User: The target is a DUF1819 family protein from Synergistaceae: MPKTDYSARMVSKPFWFIEFKKVMMLLDKSVNYDEIKRISLEENLFGVPKIYRAKEIYNTVSRRAKSLDRRTINLFCSTDLSSSKALALLAVMKTDRLFFEFMYEVYREKIILGDEILDESDINIYMKNKQSQSDKVASWEDCTIKKLVNSYFNFLSDSGFILREGKVNKITPPILANEVEQHLLGLGMKNYLQAITGAR

The starting nanobody, numbered sequentially along its chain, is: EVQLVESGGGVVQPGGSLRLSCVASRITYILKSMAWYRQTPGNQRDWLATILLIGIGFYADSVKGRFTVSRDNAKNTVYLQMNSLRPEDTALYYCRDEVRGYWGQGTLVTVSS

Co-folded model of the target and the binder:
């Protein structure tokens, strides 16, 4: 479970899977973080027109990558696309406590109960419950909460954890490659794996 | 203004190989992050591969394992090695400066039996 306090950071920081993948591939090839930052700013690794945007992306995706051990970085780069997106979302869960608890308490629970649909109301109820439990979350404006709800859908859709069909969001948990699943179990990351797969 | 010049295109049978080259028209123009794209008539240019100044390459899934991007920094030249070519690889191939956004004029690759 992440040890940091709750954050609304996901409102302004997208999933950035493609950008995250580029950083992970450089790490897999033993390029250090200082050089990856230089490449991001001086060689336009992320393909953005403004250097400020490149720095924002680097800071965000490098923070997520730093949450992962070396073997997980190697597995990310060698595994199938579905598993790699799941590992990227794992890195988000490791760096965002509110999102991790949503995955564990709401997303996982939906899978356990056989509920195939994730509604906006599911996330709104979750947010209201957290507002009652945390003064920090209670202090956020309604517009911040609404943006977080949208961000949660965007992260889940971009990672393949839901499929948007019109106004319906169908829950589509990934099937992890066996060696990815076994590695996460060996690291003692059972609760993250439960959040991803819906295991009890 | 700097021009990027591709070369090495031609006609090849399926399963064959070609190596494309990309140079800058001015010797003082140092190639940094460079990419290869291809285009068929009536379609958008498709990204194929990018190579960083440090020599590390990134690939589109459609060409991974068959195409290799490389560079010789002493010659200020970027290459695309294309192996196991298929008729679907028939296209106009471009190099692009990913830092400054300049495109080359393109070199034609035709894969036909």
């Amino acid at each position: 479970m992440p040890k940091t306090d709750y954050s609304a950071r996901m409102v302004s920081k997208p999933f950035w899977f493609i950008e995250f993948k580029k950083v992970m591939m450089l790490l897999d090839k033993s390029v250090n973080y200082d050089e990856i930052k230089r490449i991001s700013l001086e060689e336009n690794l992320f393909g953005v027109p403004k250097i400020y945007r490149a720095k924002e992306i680097y800071n965000t995706v490098s923070r997520r990558a730093k949450s992962l051990d070396r073997r997980t970085i190697n597995l990310f780069c060698s595994t199938d696309l579905s598993s790699s997106k799941a590992l990227a979302l794992l890195a988000v869960m490791k760096t965002d406590r509110l999102f991790f608890e949503f995955m564990y308490e709401v997303y996982r629970e939906k899978i356990i109960l056989g509920d195939e649909i994730l509604d906006e109301s599911d996330i709104n109820i979750y947010m209201k419950n957290k507002q009652s439990q945390s003064d920090k979350v209670a202090s956020w404006e309604d517009c911040t909460i609404k943006k977080l709800v949208n961000s949660y859908f965007n992260f889940l859709s971009d990672s393949g954890f839901i499929l948007r069909e019109g106004k319906v969001n169908k829950i589509t948990p990934p099937i992890l490659a066996n060696e990815v699943e076994q590695h996460l179990l060996g690291l003692g990351m059972k609760n993250y794996l439960q959040a991803i797969t819906g295991a009890r | 203004e700097v021009q990027l010049v591709e070369s090495g295109g031609g006609v090849v049978q399926p399963g064959g190989s070609l190596r494309l080259s990309c140079v800058a028209s001015r010797i003082t123009y140092i190639l940094k992050s460079m990419a290869w794209y291809r285009q068929t008539p009536g379609n958008q240019r498709d990204w194929l591969a990018t190579i960083l100044l440090i020599g590390i390459g990134f690939y589109a899934d459609s060409v991974k394992g068959r195409f290799t991007v490389s560079r010789d920094n002493a010659k200020n030249t970027v290459y695309l090695q294309m192996n196991s070519l298929r008729p679907e690889d028939t296209a106009l191939y471009y190099c692009r400066d990913e830092v400054r956004g300049y495109w080359g004029q393109g070199t034609l690759v035709t894969v036909s039996s």

All structures and effects of sequence changes here are inferred from computer predictions, not measured.

With this design as the template, does Glu98Gln/Val99Arg make a better or a worse predicted binder?

Model: A worse one, so the template stays. In the binder's CDR3, Gln98 hydrogen-bonds to target Asn44, which Glu98 only grazed. But Val99 rested against target Glu43, and Arg99 merely brushes Glu42 and Asn44. Binder Leu52 also leaves target Leu26. These losses may outweigh the gains.

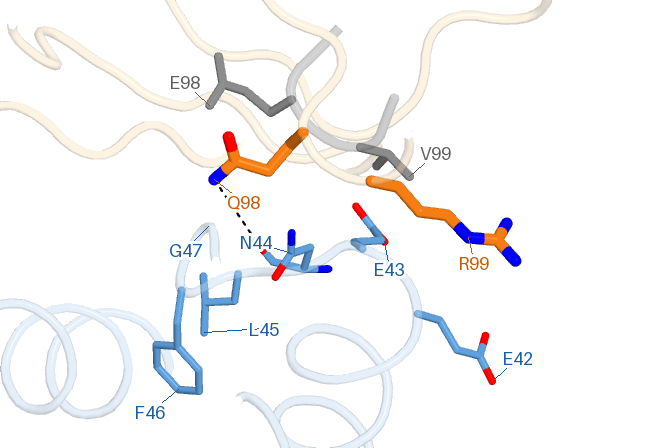
Glu98Gln/Val99Arg near target Glu42 to Gly47, with old side chains gray, new ones orange and target residues blue. Only one of the repeated predictions is pictured each time, with dashes for its possible hydrogen bonds; the discussion ignores those that don't recur across predictions.

User: Would Ser33His/Ile54Trp/Ile56His change predicted binding relative to the template?

Model: Yes, it is predicted to be much weaker, with no reliable placement on the target. In the template, Ser33 in CDR1 lies against target Glu43, while in CDR2 Ile54 meets target Ile39 and Ile56 meets Leu26 and Lys29. Rings may fit these spots poorly, but no single substitution can be blamed.

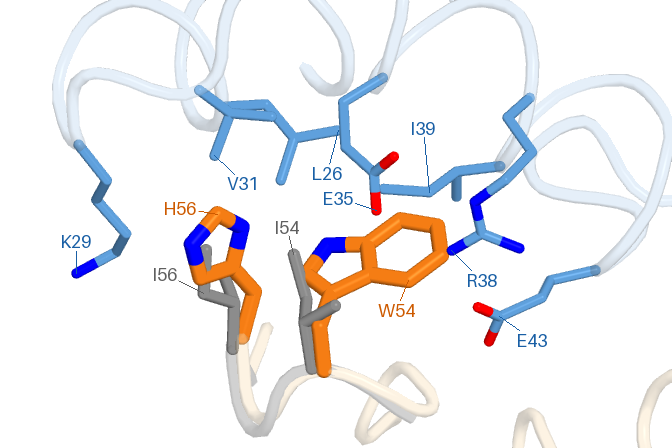
Ile54Trp/Ile56His laid onto the template's pose, near target Leu26, Lys29 and Ile39.

User: Which is modelled to bind more tightly, Ser33Asn/Leu53Arg or the template?

Model: The template, by a wide margin. Its Ser33 touches target Glu43, and the backbone of its Leu53 hydrogen-bonds to that same residue. Arginine might seem a natural partner for glutamate, but the mutant finds no dependable binding position, leaving no contacts to explain why.

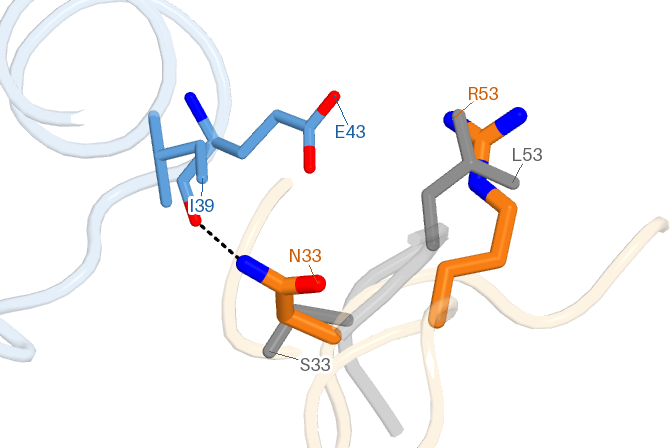
Ser33Asn/Leu53Arg beside target Ile39 and Glu43.

User: I only have budget for mutants expected to improve binding. Does Leu53Lys/Ile54Val/Ile56Val qualify?

Model: It doesn't; predicted binding falls sharply. Lys53 only skims target Glu43, without the backbone hydrogen bond Leu53 made. Val54 loses target Ile39, and Val56 keeps target Lys29 but not Leu26. Valine is a carbon shorter than isoleucine, so the loop may no longer reach enough of this hydrophobic surface.

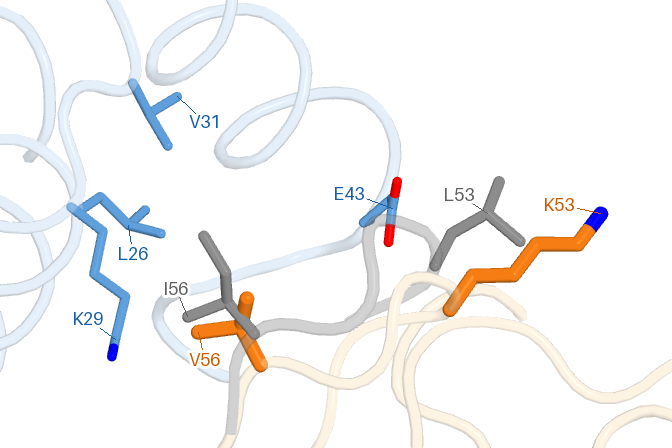
Ile56Val and Leu53Lys with target Leu26, Lys29 and Glu43.

User: Up, down or flat: predicted binding after Ser33Thr/Tyr59His?

Model: Up, and this mutant becomes the template. Thr33 keeps serine's contact with target Glu43 and adds a hydrogen bond to its backbone. His59 in CDR2 lightly touches target Lys21, where Tyr59 had no lasting partner. The binder's framework also engages, with Trp47 against target Ile18 and Lys22, and Asp61 against Leu81, although Leu52 loses target Leu26 and Leu53 its hydrogen bond. Thr33's new bond plausibly helps, but it is not tested alone.

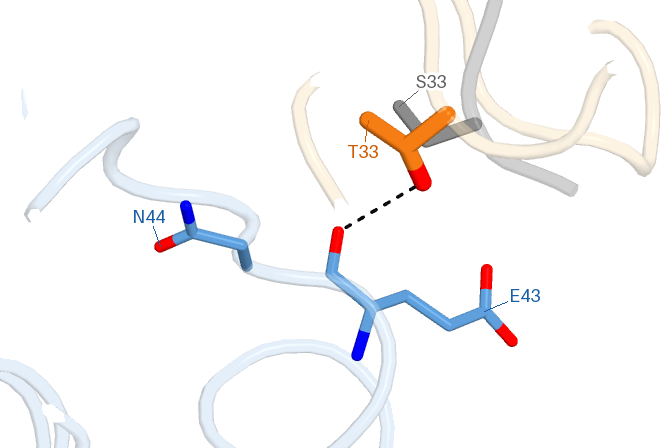
Ser33Thr next to target Glu43 and Asn44.

User: True or false: Thr33Lys/Phe58Asp would cost some predicted binding.

Model: True, a great deal, and the model cannot settle on a complex. Lysine removes the Thr33 hydroxyl that bonds to the backbone of target Glu43. Aspartate puts a short, charged group where the CDR2 residue Phe58 lay against target Lys22, Met25, Leu26 and Leu45, a largely greasy patch. Either could be damaging.

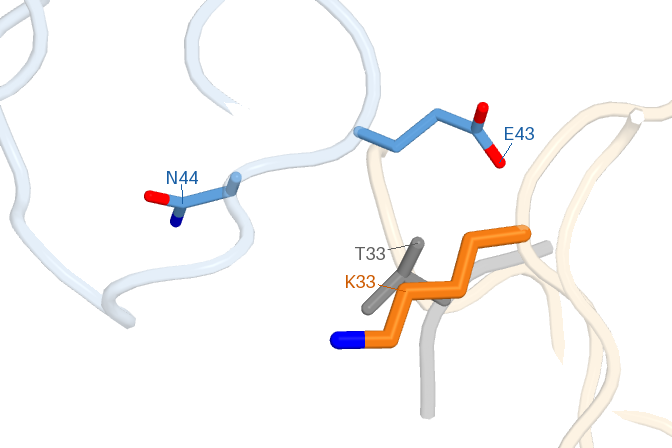
Thr33Lys next to target Glu43 and Asn44.

User: Is Thr28Asn/Thr50Asn/Leu53Lys expected to be a better or a worse binder?

Model: A better one, and it is the new template. Thr50 in CDR2 hardly reached target Lys22, whereas Asn50 hydrogen-bonds to it and to the backbone of target Leu45. An amide can both accept and donate hydrogen bonds, which suits these partners. Binder position 28 stays clear of the target and position 53 still just grazes Glu43, so Asn50 is the likeliest contributor, though all three are carried forward.

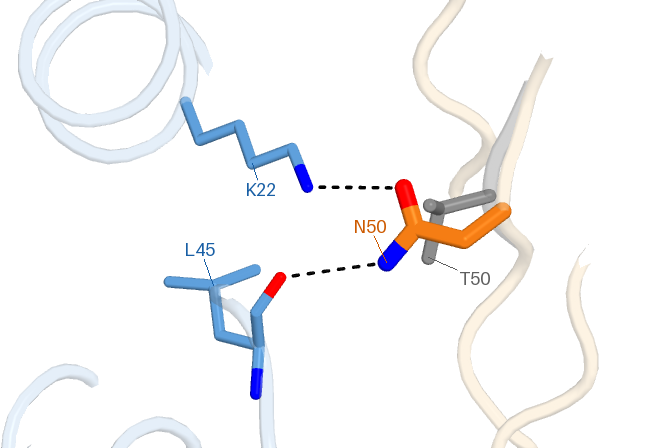
Thr50Asn with target Lys22 and Leu45.

User: Would Thr33Tyr/Glu98Leu bind any differently in the model?

Model: Yes, far more weakly. Tyr33 lies against target Glu43 and Leu45 and bonds to Glu43 through its own backbone, while Leu98 loses the backbone hydrogen bond that Glu98 makes to target Asn44 in this template. The binder shifts, pulling its Trp47 off target Ile18 and Lys22 and breaking the bond from its Asn50 to Lys22. The bulky tyrosine may force that move.

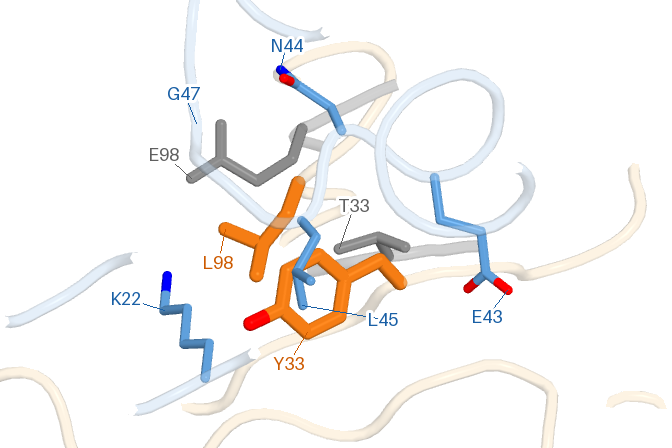
Thr33Tyr/Glu98Leu near target Glu43, Asn44 and Leu45.

User: Compare Thr33Leu/Asn50Asp/Arg96Leu with the template: which has the tighter predicted binding?

Model: The template, by far. Asp50 forms a salt bridge with target Lys22, but cannot donate a hydrogen bond to the Leu45 backbone as asparagine can. Leu33 touches target Glu43 and Leu45 without threonine's hydrogen bond, and binder Trp47 loses target Ile18. Position 96 in CDR3 has no stable contact either way. The charge pair apparently cannot make up for the losses.

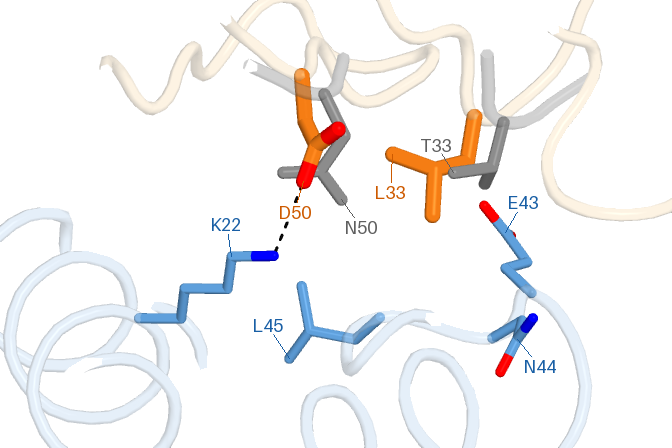
Thr33Leu/Asn50Asp with target Lys22, Glu43 and Leu45.

User: Does Leu52Pro/Phe58Tyr/Arg96Lys earn a place in my budget by improving predicted binding?

Model: No, the prediction is much worse. Tyr58 keeps phenylalanine's contacts and adds a hydrogen bond to the backbone of target Lys22, and Lys96 stays out of the interface. Pro52, however, scarcely reaches target Ile39 and Leu45, against which Leu52 nestled, and binder Asn50 loses its bond to Lys22. Proline may distort CDR2, though the tyrosine could also share the blame.

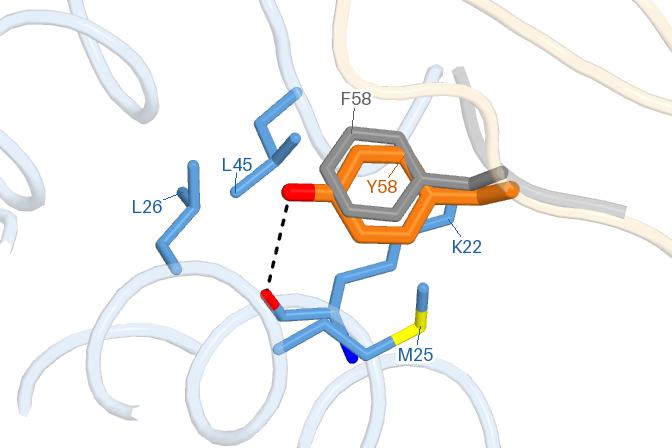
Phe58Tyr among target Lys22, Met25, Leu26 and Leu45.

User: After Thr33Met/Leu52Trp/Gly57Ser, is computed binding up, down or flat?

Model: Steeply down, with no trustworthy docking arrangement. Methionine lacks the hydroxyl Thr33 offers to the target's Glu43 backbone, tryptophan may crowd Leu52's place against target Ile39 and Leu45, and serine adds a side chain where Gly57 brushes target Met25. Their effects cannot be separated.

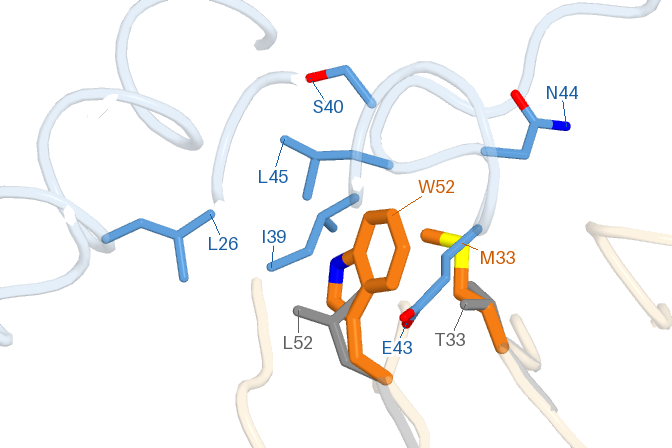
Leu52Trp and Thr33Met laid onto the template's pose, near target Ile39, Glu43 and Leu45.

User: True or false: Asn50Tyr is expected to lose binding.

Model: True, and heavily. This substitution alone leaves the model unsure where the binder sits. Asn50 links target Lys22 with the Leu45 backbone, and a large aromatic ring probably can neither fit that space nor reproduce the amide's bonding.

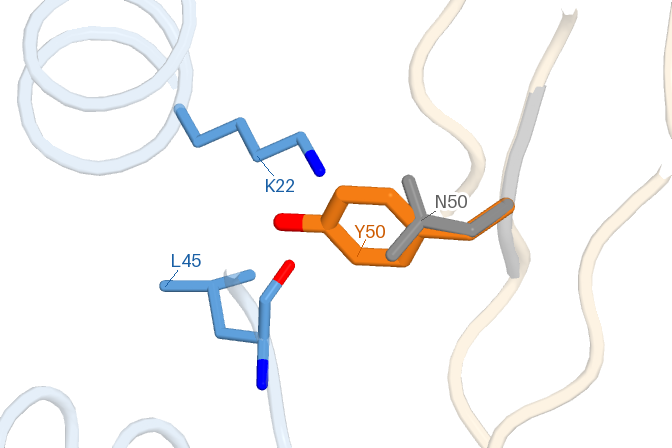
Asn50Tyr laid onto the template's pose, beside target Lys22 and Leu45.

User: Does Asn28Thr/Asn50Thr/Glu98Gln give a better or a worse binder in the predictions?

Model: A worse one. Gln98 keeps its backbone bond to target Asn44, adds bonds to the backbone of Asn44 and Leu45, and touches Gly47. Yet Thr50 gives up asparagine's hydrogen bonds and is left grazing target Lys22. As binder position 28 remains out of contact, the loss at 50 seems the likeliest cause.

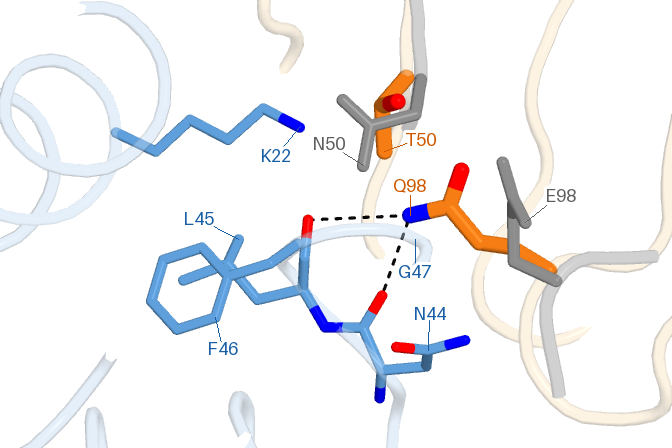
Glu98Gln and Asn50Thr with target Lys22, Asn44, Leu45 and Gly47.

User: Would Asn50Ala/Leu52Tyr/Ile56Val alter the expected binding?

Model: Yes, it is expected to be much weaker. Ala50 loses hold of target Lys22 and Leu45. Tyr52 adds target Leu26 to leucine's contacts with Ile39 and Leu45, while Val56 lets go of Leu26 and keeps only Lys29. The binder also repositions, taking its Trp47 away from target Ile18 and Lys22, so the damage appears to spread beyond the substituted sites.

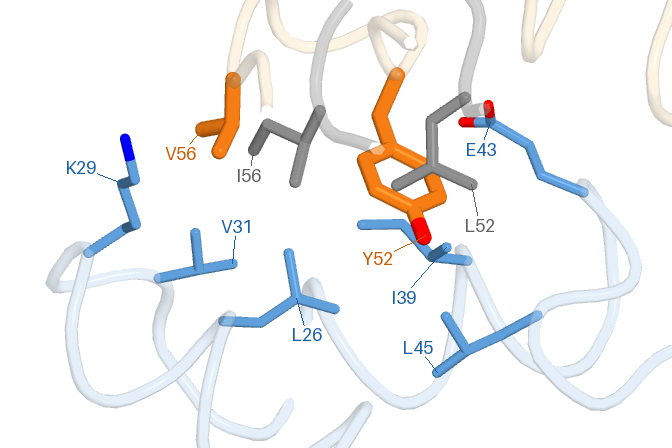
Leu52Tyr/Ile56Val near target Leu26, Lys29, Ile39 and Leu45.

User: Asn50Gly or the template: which is predicted to hold the target more tightly?

Model: The template, by a long way. Gly50 has no side chain to bond with target Lys22 or the Leu45 backbone, and makes no lasting contact. Since both glycine and tyrosine do badly as lone substitutions, the site seems to need asparagine's particular reach and polarity.

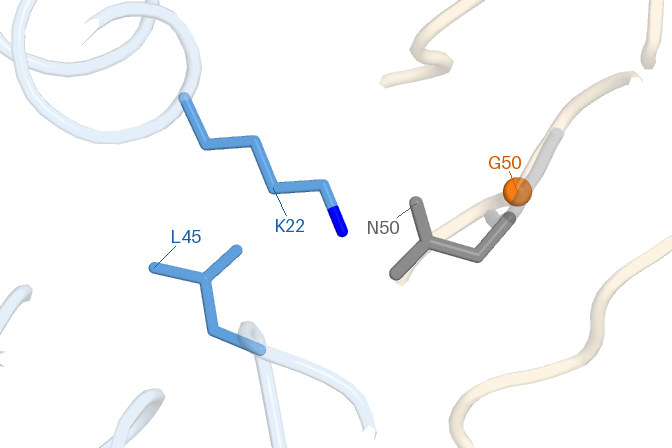
Asn50Gly with target Lys22 and Leu45.

User: Does Phe58Leu/Arg96Gln/Glu98Ser qualify as a predicted improvement worth my budget?

Model: It doesn't; modelled binding goes down. Leu58 still meets target Lys22, Met25 and Leu26 but misses Leu45, and binder Asn50 loses its bond to that residue's backbone. Ser98 preserves the backbone bond to target Asn44, and Gln96 stays off the target. Leucine may cover the patch less fully than a ring.

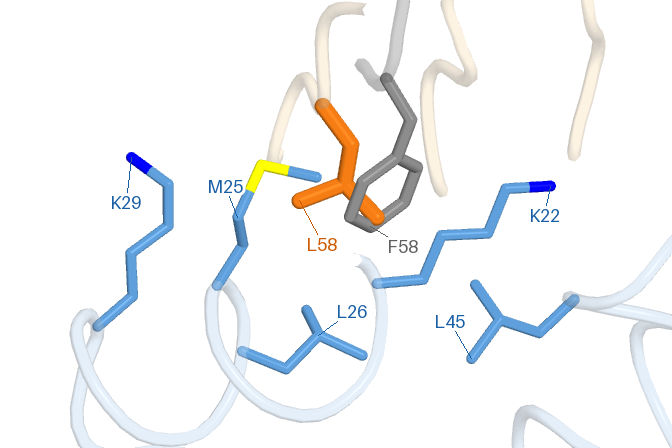
Phe58Leu among target Lys22, Met25, Leu26 and Leu45.

User: Up, down or flat for predicted binding with Lys32Arg?

Model: Up, making this the template. Lys32 in CDR1 had no consistent partner, whereas Arg32 forms a salt bridge with target Glu43 and hydrogen-bonds to the backbone of Glu42. The charge is unchanged, so the gain probably comes from arginine's longer reach and broad guanidinium group, which can engage both at once.

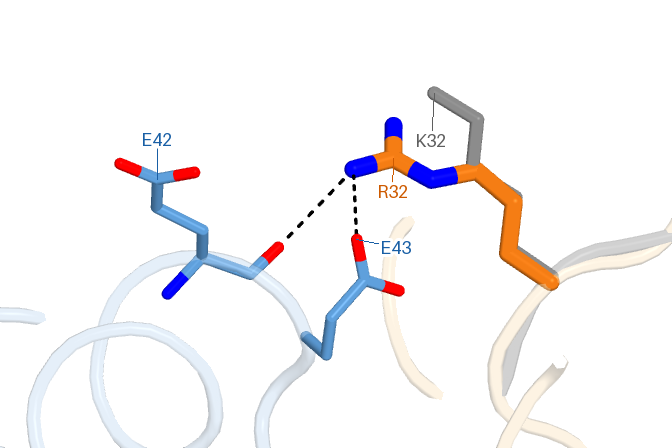
Lys32Arg with target Glu42 and Glu43.

User: True or false: Phe58Glu would cost some of the modelled binding.

Model: True, the loss is large, and no convincing complex emerges. Phe58 covers target Lys22, Met25, Leu26 and Leu45. Despite the nearby lysine, a carboxylate probably suits this mostly nonpolar surface poorly, consistent with the earlier mutant containing Asp58.

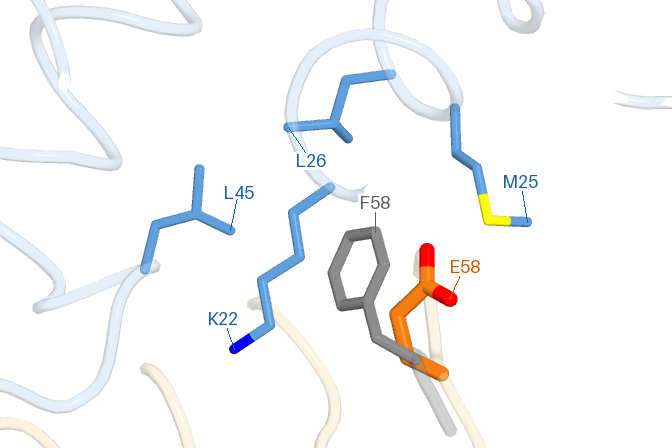
Phe58Glu among target Lys22, Met25, Leu26 and Leu45.

User: Which design is best overall, and what does this target want from a binder?

Model: The best carries Thr28Asn/Lys32Arg/Ser33Thr/Thr50Asn/Leu53Lys/Tyr59His. It has a confidently modelled interface and is predicted to bind far better than the starting design.

Its sequence is: EVQLVESGGGVVQPGGSLRLSCVASRINYILRTMAWYRQTPGNQRDWLANILKIGIGFHADSVKGRFTVSRDNAKNTVYLQMNSLRPEDTALYYCRDEVRGYWGQGTLVTVSS

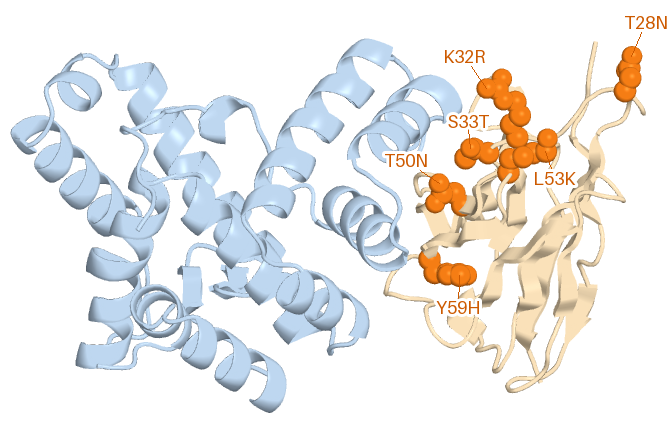
The final complex, with the target pale blue, the binder pale orange and side chains that differ from the start as orange spheres.

The predictions favor a hydrophobic center with well-placed polar bonds around it. On the binder, that means Phe58 against target Lys22, Met25, Leu26 and Leu45, Leu52 against Ile39 and Leu45, and Ile56 against Leu26 and Lys29. From the framework, Trp47 rests on target Ile18 and Lys22, while Asp61 pairs with Lys21 and touches Leu81.

Among polar residues, they favor the binder's Asn50 bridging target Lys22 and the Leu45 backbone, Arg32 engaging Glu42 and Glu43, and a small hydroxyl-bearing Thr33 at the Glu43 backbone. In CDR3, Glu98 bonds through its backbone to target Asn44, and Val99 lies against Glu43.

They disfavor an acidic residue at binder position 58 and removing or greatly enlarging the side chain at 50. Larger residues at 33, replacements for Leu52 and a shorter residue at 56 also look risky, although these appear only in combination with other substitutions.